The target was 6-carboxy-5,6,7,8-tetrahydropterin synthase from Planctomycetota.

Target sequence: MRPMYTVCVEARFSATHRVRLPGGELEPLHGHDWRVRAWFSRPELDDFGMVVDFECARAVLEGIARGWHHRNLNEERLFDDVEPTAERVARVVFEMLVSNGLDGVRRVEITEAPGCVAAYER

Starting nanobody, numbered sequentially along the chain: QVQLVESGGGLVQAEGSLRLSCLVSGDVKNVIFMGWYRQAPGKQREFVARIYADDDTEYADSVRGRFTISKDNSKKTLYLQMGSLQPEDTAVYYCRLLTSDEYWGQGTQVTVSS

Co-folded model of the target and the binder:
């Protein structure tokens, strides 16, 4: 088992969504104050002693959050063929970080409500 | 300007195979995913498969195990290998690329005869 250095950055946004409930009914549109945490890990630090530049990682994550702030997630193109469950939001954020060159990301956590956390990790 | 051009469609008998290609031209940055979608006559467009920037993949339940999405970054080409084709797979197949913008190809017809 290999030791890893790990860091985390966080952003928040307010957005609405609706998803299909167990039993098949579609819930009413409703809003949450979402918290997003992205965890980065490396077995070896870079030449500056870092896992990732916090300013860069935070800026990218905050840009994602700002793009969804006061939006309806069901209207976003990233969710036009999947329901924006907290689990799906976590995966989409993960892939957006990778697409922005932050491929050291290992886990994204989405807090939909206090005590309700979904995550996507690789 | 980014453009997507599909090819490889055609007429095939049930249980047959086809390979679709989507050539991406232009400078493409910050790709979140590329994917295949299809639209049968009189139906809404539906998701078929997608591949993310880190090569992770997703498939619609109706094609899982029969279709394989892949890409070749050196050729700037997205592929869909379609096996065990059934008449229900008959549709126009579209390539999609998602960055901060969205791009679609013109579509290629796949017709599966019984």
């Amino acid at each position: 088992m290999r030791p890893m250095y790990t860091v985390c950055v966080e952003a928040r946004f307010s957005a609405t969504h609706r998803v299909r409930l167990p039993g098949g009914e579609l819930e009413p549109l409703h809003g949450h104050d979402w918290r997003v945490r992205a965890w980065f890990s490396r077995p070896e630090l870079d030449d500056f002693g870092m896992v990732v530049d916090f300013e860069c990682a935070r800026a990218v994550l905050e840009g994602i959050a700002r793009g969804w702030h006061h939006r309806n997630l069901n209207e976003e193109r990233l969710f036009d063929d999947v329901e924006p469950t907290a689990e799906r939001v976590a995966r989409v954020v993960f892939e957006m970080l990778v697409s922005n060159g932050l491929d050291g990301v290992r886990r994204v956590e989405i807090t939909e409500a206090p005590g309700c956390v979904a995550a996507y990790e690789r | 300007q980014v453009q997507l051009v599909e090819s490889g469609g055609g007429l095939v008998q049930a249980e047959g195979s086809l390979r679709l290609s989507c050539l991406v031209s232009g400078d493409v940055k910050n790709v979140i995913f590329m994917g295949w979608y299809r639209q049968a006559p009189g139906k809404q467009r539906e998701f078929v498969a997608r591949i993310y920037a880190d090569d992770d993949t997703e498939y619609a339940d109706s094609v899982r195990g029969r279709f394989t999405i892949s890409k070749d970054n050196s050729k700037k080409t997205l592929y869909l290998q379609m096996g065990s084709l059934q008449p229900e797979d008959t549709a126009v197949y579209y390539c999609r690329l998602l960055t901060s913008d969205e791009y679609w190809g013109q579509g290629t017809q796949v017709t599966v005869s019984s």

All structures were computer models, and all effects on binding were predicted from them rather than measured.

The first trial changed the binder's Thr57 to Arg in CDR2, and this variant was probably a much weaker binder than the starting design. Thr57 had only grazed the target's Arg91. The variant could not be placed reliably on the target, and so slight a contact does not explain the loss.

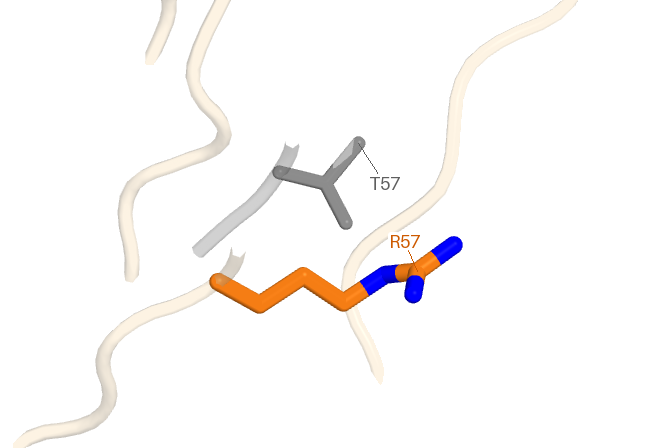
Thr57 to Arg, with the old side chain gray and the new one orange; target residues, blue in other close-ups, are too distant to be drawn. The close-ups each come from a single predicted structure, whose polar contacts are dashed; the text counts only contacts that most of the models share.

After the edit of Asp56 to Gly, also in CDR2, the predicted affinity was higher. Asp56 had formed a salt bridge with the target's Arg91 and a hydrogen bond to its Tyr120, but sat near the like charge of its Glu95. Glycine merely brushed Arg91. The binder's Glu58 also lost hold of Arg91, while its Asn30, Phe33 and Phe47 gained packing. Relief of repulsion and the new packing may have outweighed the lost bonds. The edit was carried forward.

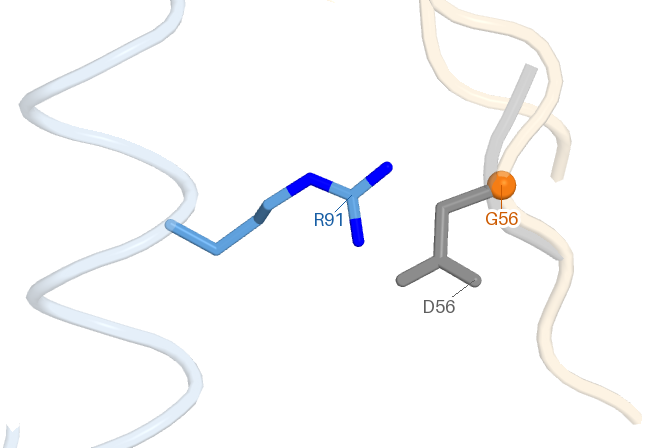
Asp56 to Gly beside the target's Arg91, with the old binder laid onto the new pose.

Changing Arg50 to Trp in CDR2 was predicted to be very harmful to binding. Arg50 had paired with the target's Asp81 and hydrogen-bonded to the backbone of its Leu78. Tryptophan gave no dependable binding mode, plausibly because a bulky neutral ring cannot replace that charge pair.

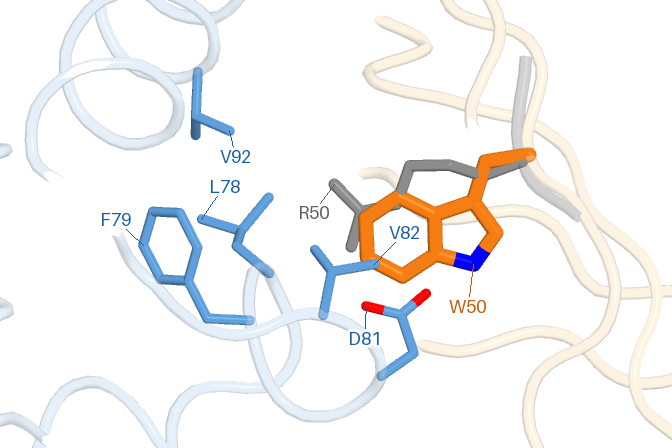
Arg50 to Trp, laid onto the earlier design's pose, near the target's Leu78, Asp81 and Val82.

Against the best design so far, the Asp54 to Ser variant was probably a much stronger binder. In CDR2, Asp54 had by then formed salt bridges with the target's Arg91 and Arg122, yet remained close to its Glu95. Serine gave up those bridges and hydrogen-bonded to Glu95 through both side chain and backbone. The binder's Ala53 settled against the target's Val98 and Ser99, and its Glu58 regained the bridge to Arg91. Turning a repulsion into hydrogen bonding likely drove the gain, and Ser54 was kept.

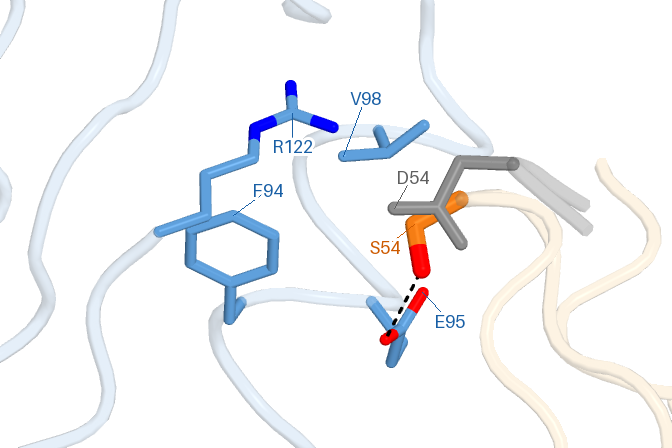
Asp54 to Ser near the target's Glu95, Val98 and Arg122, with the old binder laid onto the new pose.

After the CDR2 edit Tyr52 to Arg, the computed affinity was far lower. The tyrosine had rested against the target's Arg91 and Glu95, and no trustworthy pose emerged without it. Arginine could in principle pair with Glu95, but it would remove the ring and bring a positive charge toward Arg91.

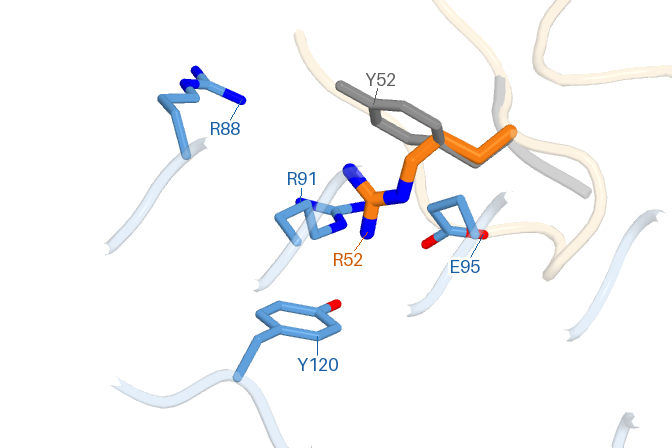
Tyr52 to Arg, laid onto the earlier design's pose, near the target's Arg88, Arg91 and Glu95.

Together, Tyr52 to Trp and the CDR3 edit Glu102 to Asp were predicted to benefit binding. The partners stayed the same: Trp52 lay on the target's Arg91 and Glu95, and Asp102 on its Arg77, still near the like charge of its Asp80. A broader ring may have covered those long side chains better, but neither edit could be credited alone. Both joined Ser54 and Gly56 in the best design so far.

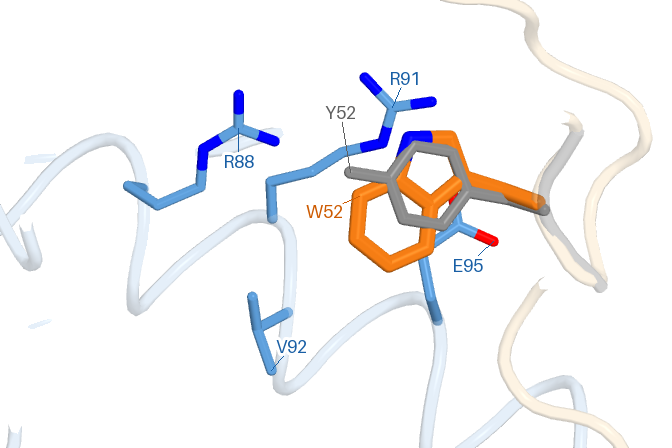
Tyr52 to Trp among the target's Arg88, Arg91, Val92 and Glu95.

Compared with that design, a variant combining Ile32 to Val and Ser54 to Gln probably bound much more weakly. Ile32, in CDR1, had packed against the target's hydrophobic Leu78 and Met96, while Ser54 bonded to its Glu95. Valine may have been too short or glutamine too long, but no reliable complex was available to inspect.

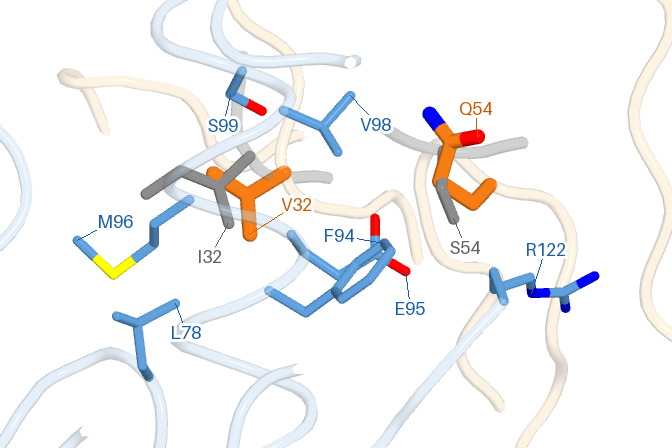
Ser54 to Gln and Ile32 to Val, with target residues including Leu78, Glu95 and Met96.

With Ser54 changed to Glu, the modelled affinity fell sharply. Glutamate kept the backbone hydrogen bond to the target's Glu95 and added a salt bridge to its Arg91 and a hydrogen bond to its Tyr120. However, it replaced the serine hydroxyl with a negative charge beside Glu95. As with aspartate, salt bridging apparently could not pay for that.

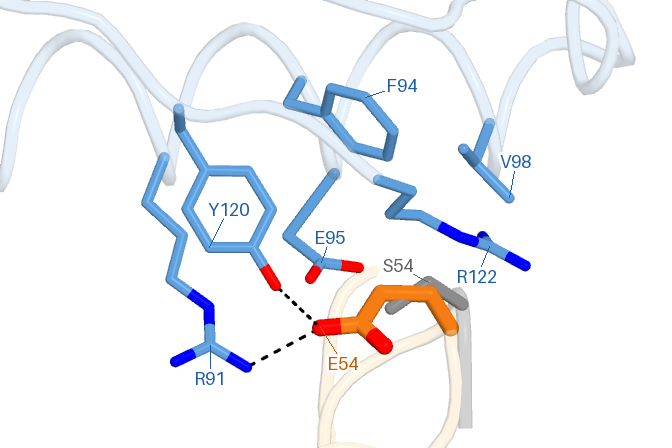
Ser54 to Glu near the target's Arg91, Glu95 and Tyr120.

The pairing of Ser54 to Val with Asp102 to Tyr was computed to be very damaging. Ser54 had bonded to the target's Glu95 and Asp102 had leaned on its Arg77, whereas the variant found no convincing placement. Valine's lack of a hydroxyl is a plausible cause, though the tyrosine may have contributed.

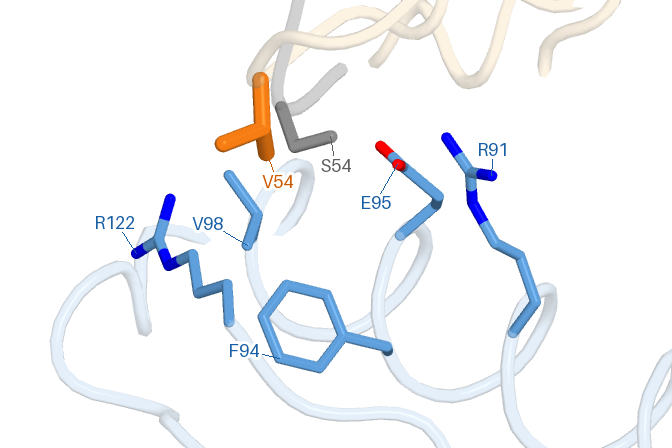
Ser54 to Val near the target's Arg91, Glu95 and Val98.

The Ala53 to Pro variant was probably a far weaker binder than the best design so far. Proline kept alanine's packing on the target's Val98 and Ser99 and also reached its Glu95. But the binder's Asn30 lost a hydrogen bond to the Ser99 backbone, and its Ile32 left the target's Leu78. The rigid ring may have distorted CDR2 and unsettled neighbouring CDR1.

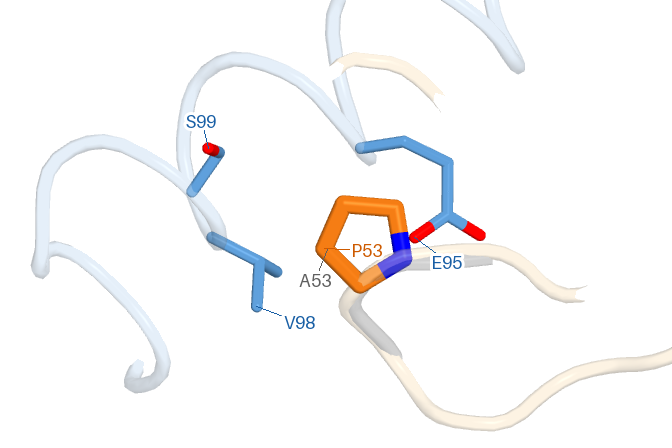
Ala53 to Pro beside the target's Glu95, Val98 and Ser99.

After Ile32 to Leu and Asp102 to Asn, the expected affinity was lower. Leucine retained the target's Leu78 and Met96 and added its Glu95, while asparagine stayed on its Arg77 without repelling its Asp80. Those changes looked harmless and do not explain the result, although the binder's Phe47 did lose contact with the target's Asp81.

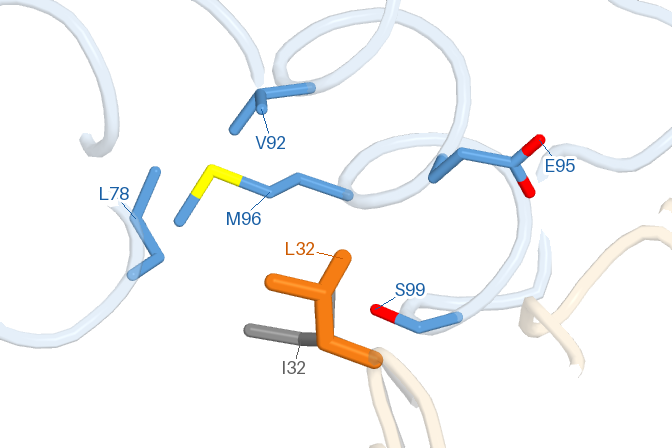
Ile32 to Leu near the target's Leu78, Glu95 and Met96.

For predicted binding, Phe33 to Asp with Asp102 to Pro was very harmful. Phe33, in CDR1, had only skimmed the target's Leu78, and aspartate found no consistent partner. Pro102 still lay against the target's Arg77. The binder shifted, however, separating its Ile32 from Leu78 and its Phe47 from the target's Asp81. Either edit could have altered the loops that set its orientation.

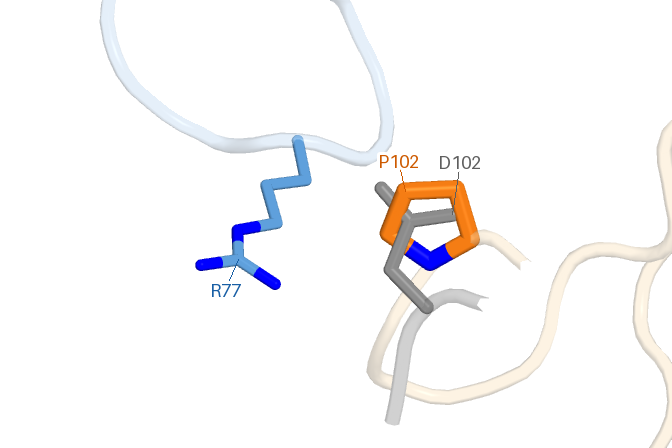
Asp102 to Pro beside the target's Arg77.

A variant carrying Ile32 to Met and Arg50 to Phe probably bound far less well than the best design so far. Ile32 had covered the target's Leu78 and Met96, and Arg50 had paired with its Asp81. The new complex was too uncertain to read. Losing the salt bridge would fit the earlier tryptophan result, but methionine could not be cleared of blame.

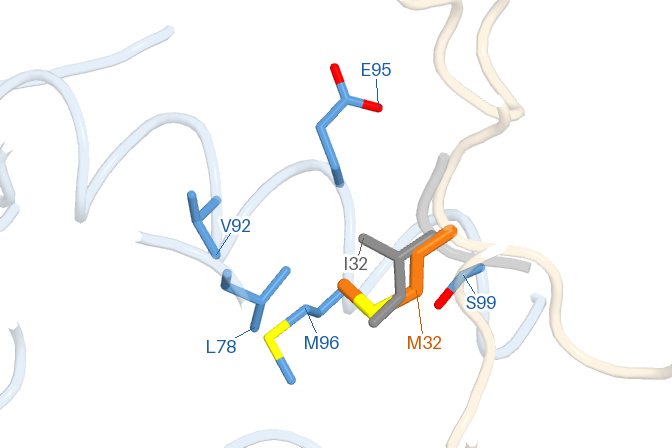
Ile32 to Met, laid onto the earlier design's pose, near the target's Leu78, Val92 and Met96.

Following Ile32 to His and Ser54 to Lys, the predicted affinity was much lower. Histidine touched the target's Leu78 but lost its Met96. Lysine, despite its complementary charge, did not pair with the target's Glu95 and lay against its Val98 instead. The binder's Trp52 also came off the target's Arg91, so the cost may have been spread over several sites.

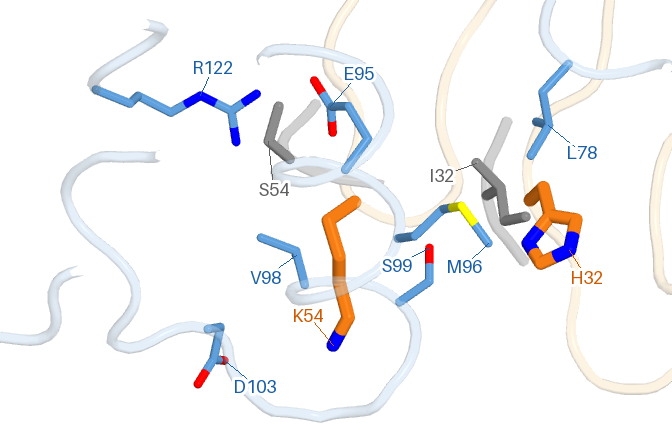
Ser54 to Lys and Ile32 to His near the target's Leu78, Glu95, Met96 and Val98.

Combining Asn30 to Ile in CDR1 with Asp102 to Ala was predicted to hurt binding badly. Isoleucine exchanged the hydrogen bond to the target's Ser99 backbone for packing on its Ser99 and Asn100, perhaps a poor trade on a polar surface. Alanine scarcely reached the target's Arg77, where aspartate had packed. The two effects could not be separated.

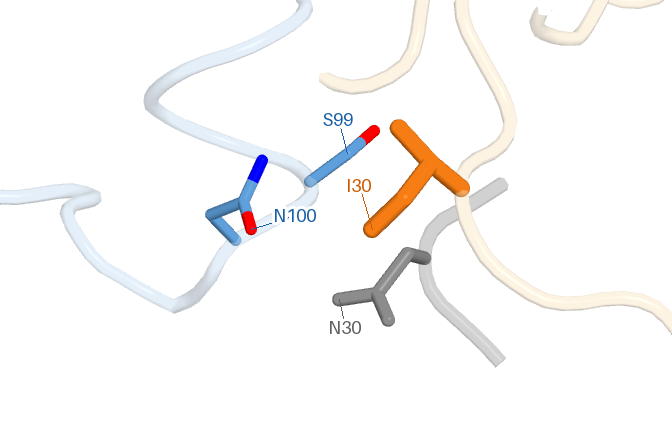
Asn30 to Ile beside the target's Ser99 and Asn100.

Relative to the best design so far, the Trp52 to Leu variant was probably the weaker binder. Leucine held on to the target's Glu95 but no longer reached its Arg91, suggesting that a broad aromatic face was better suited to spanning the pair.

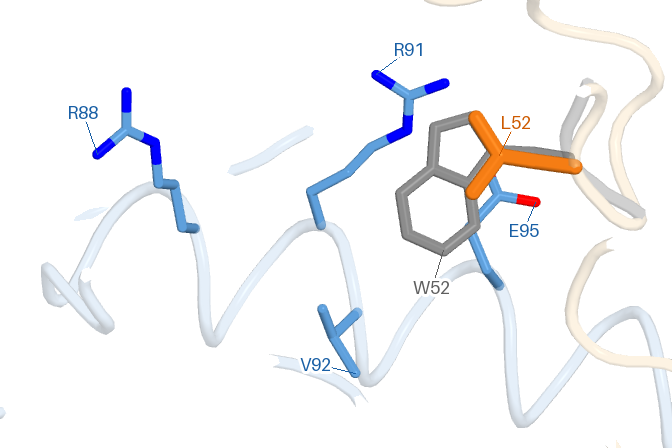
Trp52 to Leu among the target's Arg88, Arg91, Val92 and Glu95.

After Arg96 to Lys in CDR3, the computed affinity dropped. Arginine had formed a salt bridge with the target's Asp80, whereas lysine made no lasting contact. A new bridge from the binder's Asp101 to the target's Arg77 did not compensate. Since the charge was unchanged, arginine's reach and forked end probably mattered.

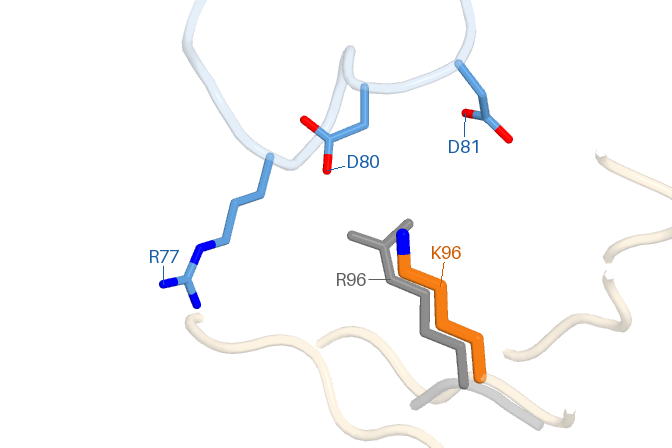
Arg96 to Lys near the target's Arg77, Asp80 and Asp81.

Changing Gly56 to Glu was of little consequence for predicted binding. Like glycine, glutamate only brushed the target's Arg91, and it touched its Tyr120 just as lightly. Unlike the original aspartate, it did not crowd the target's Glu95, which may be why this acid was tolerated. Gly56 stayed.

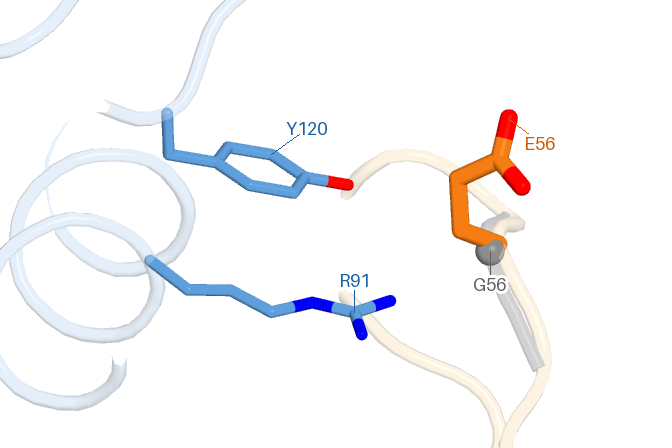
Gly56 to Glu beside the target's Arg91 and Tyr120.

The Ile32 to Lys variant was probably a much weaker binder than the best design so far. Lysine kept the target's Met96 but lost its Leu78. As in the variant containing His32, the binder's Trp52 left the target's Arg91 and its Asn30 lost the bond to the target's Ser99. A charged side chain seemed ill suited to this hydrophobic patch.

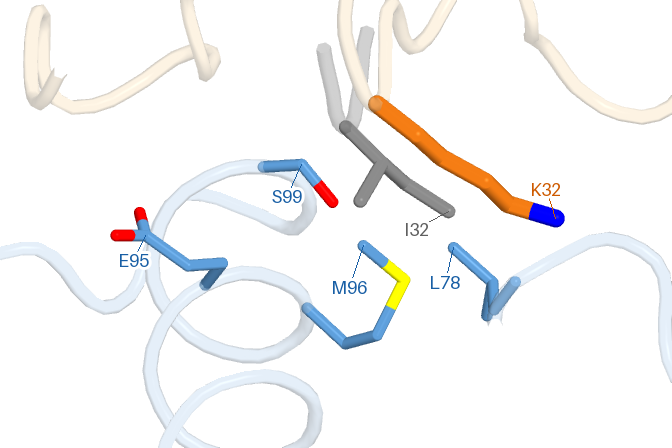
Ile32 to Lys near the target's Leu78, Glu95, Met96 and Ser99.

The best design overall carried Tyr52 to Trp, Asp54 to Ser, Asp56 to Gly and Glu102 to Asp. Its interface was modelled with confidence, and it was predicted to bind far better than the starting nanobody.

Final sequence: QVQLVESGGGLVQAEGSLRLSCLVSGDVKNVIFMGWYRQAPGKQREFVARIWASDGTEYADSVRGRFTISKDNSKKTLYLQMGSLQPEDTAVYYCRLLTSDDYWGQGTQVTVSS

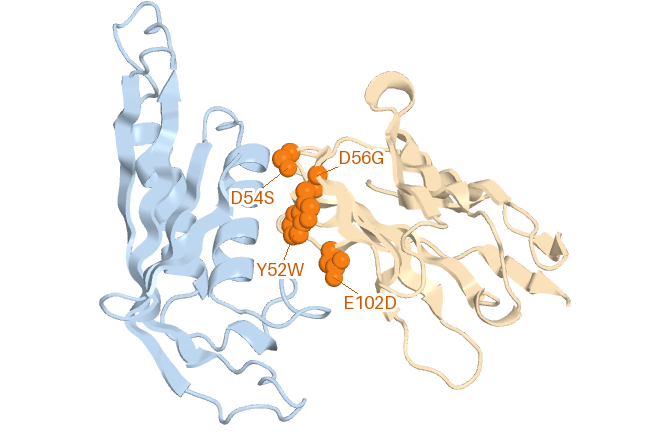
The final complex, with the target pale blue, the binder pale orange and the side chains that differ from the start as orange spheres.

For this target, the predictions favor a small, neutral hydrogen-bond donor at binder position 54, facing the target's Glu95. Acids there fared poorly even when they formed salt bridges. Nearby, the binder did best with an aromatic ring at 52 across the target's Arg91 and Glu95, and alanine rather than proline at 53. Position 56 accepted glycine or glutamate, neither of which crowded Glu95. In CDR1, the predictions favor isoleucine at 32 against the target's Leu78 and Met96 and, more tentatively, asparagine at 30 for its Ser99 backbone.

They also favor arginines at binder positions 50 and 96, paired with the target's Asp81 and Asp80 respectively. The binder's Tyr37 and Phe47 met Asp81 too, its Glu58 bridged to the target's Arg88 and Arg91, and its Leu98 packed on Leu78, though none of these was varied, and position 102 was never changed alone. The changes to avoid, by these predictions, are an acid beside the target's Glu95, lysine on its hydrophobic patch, arginine at binder position 52 or 57, and replacement of either salt-bridging arginine.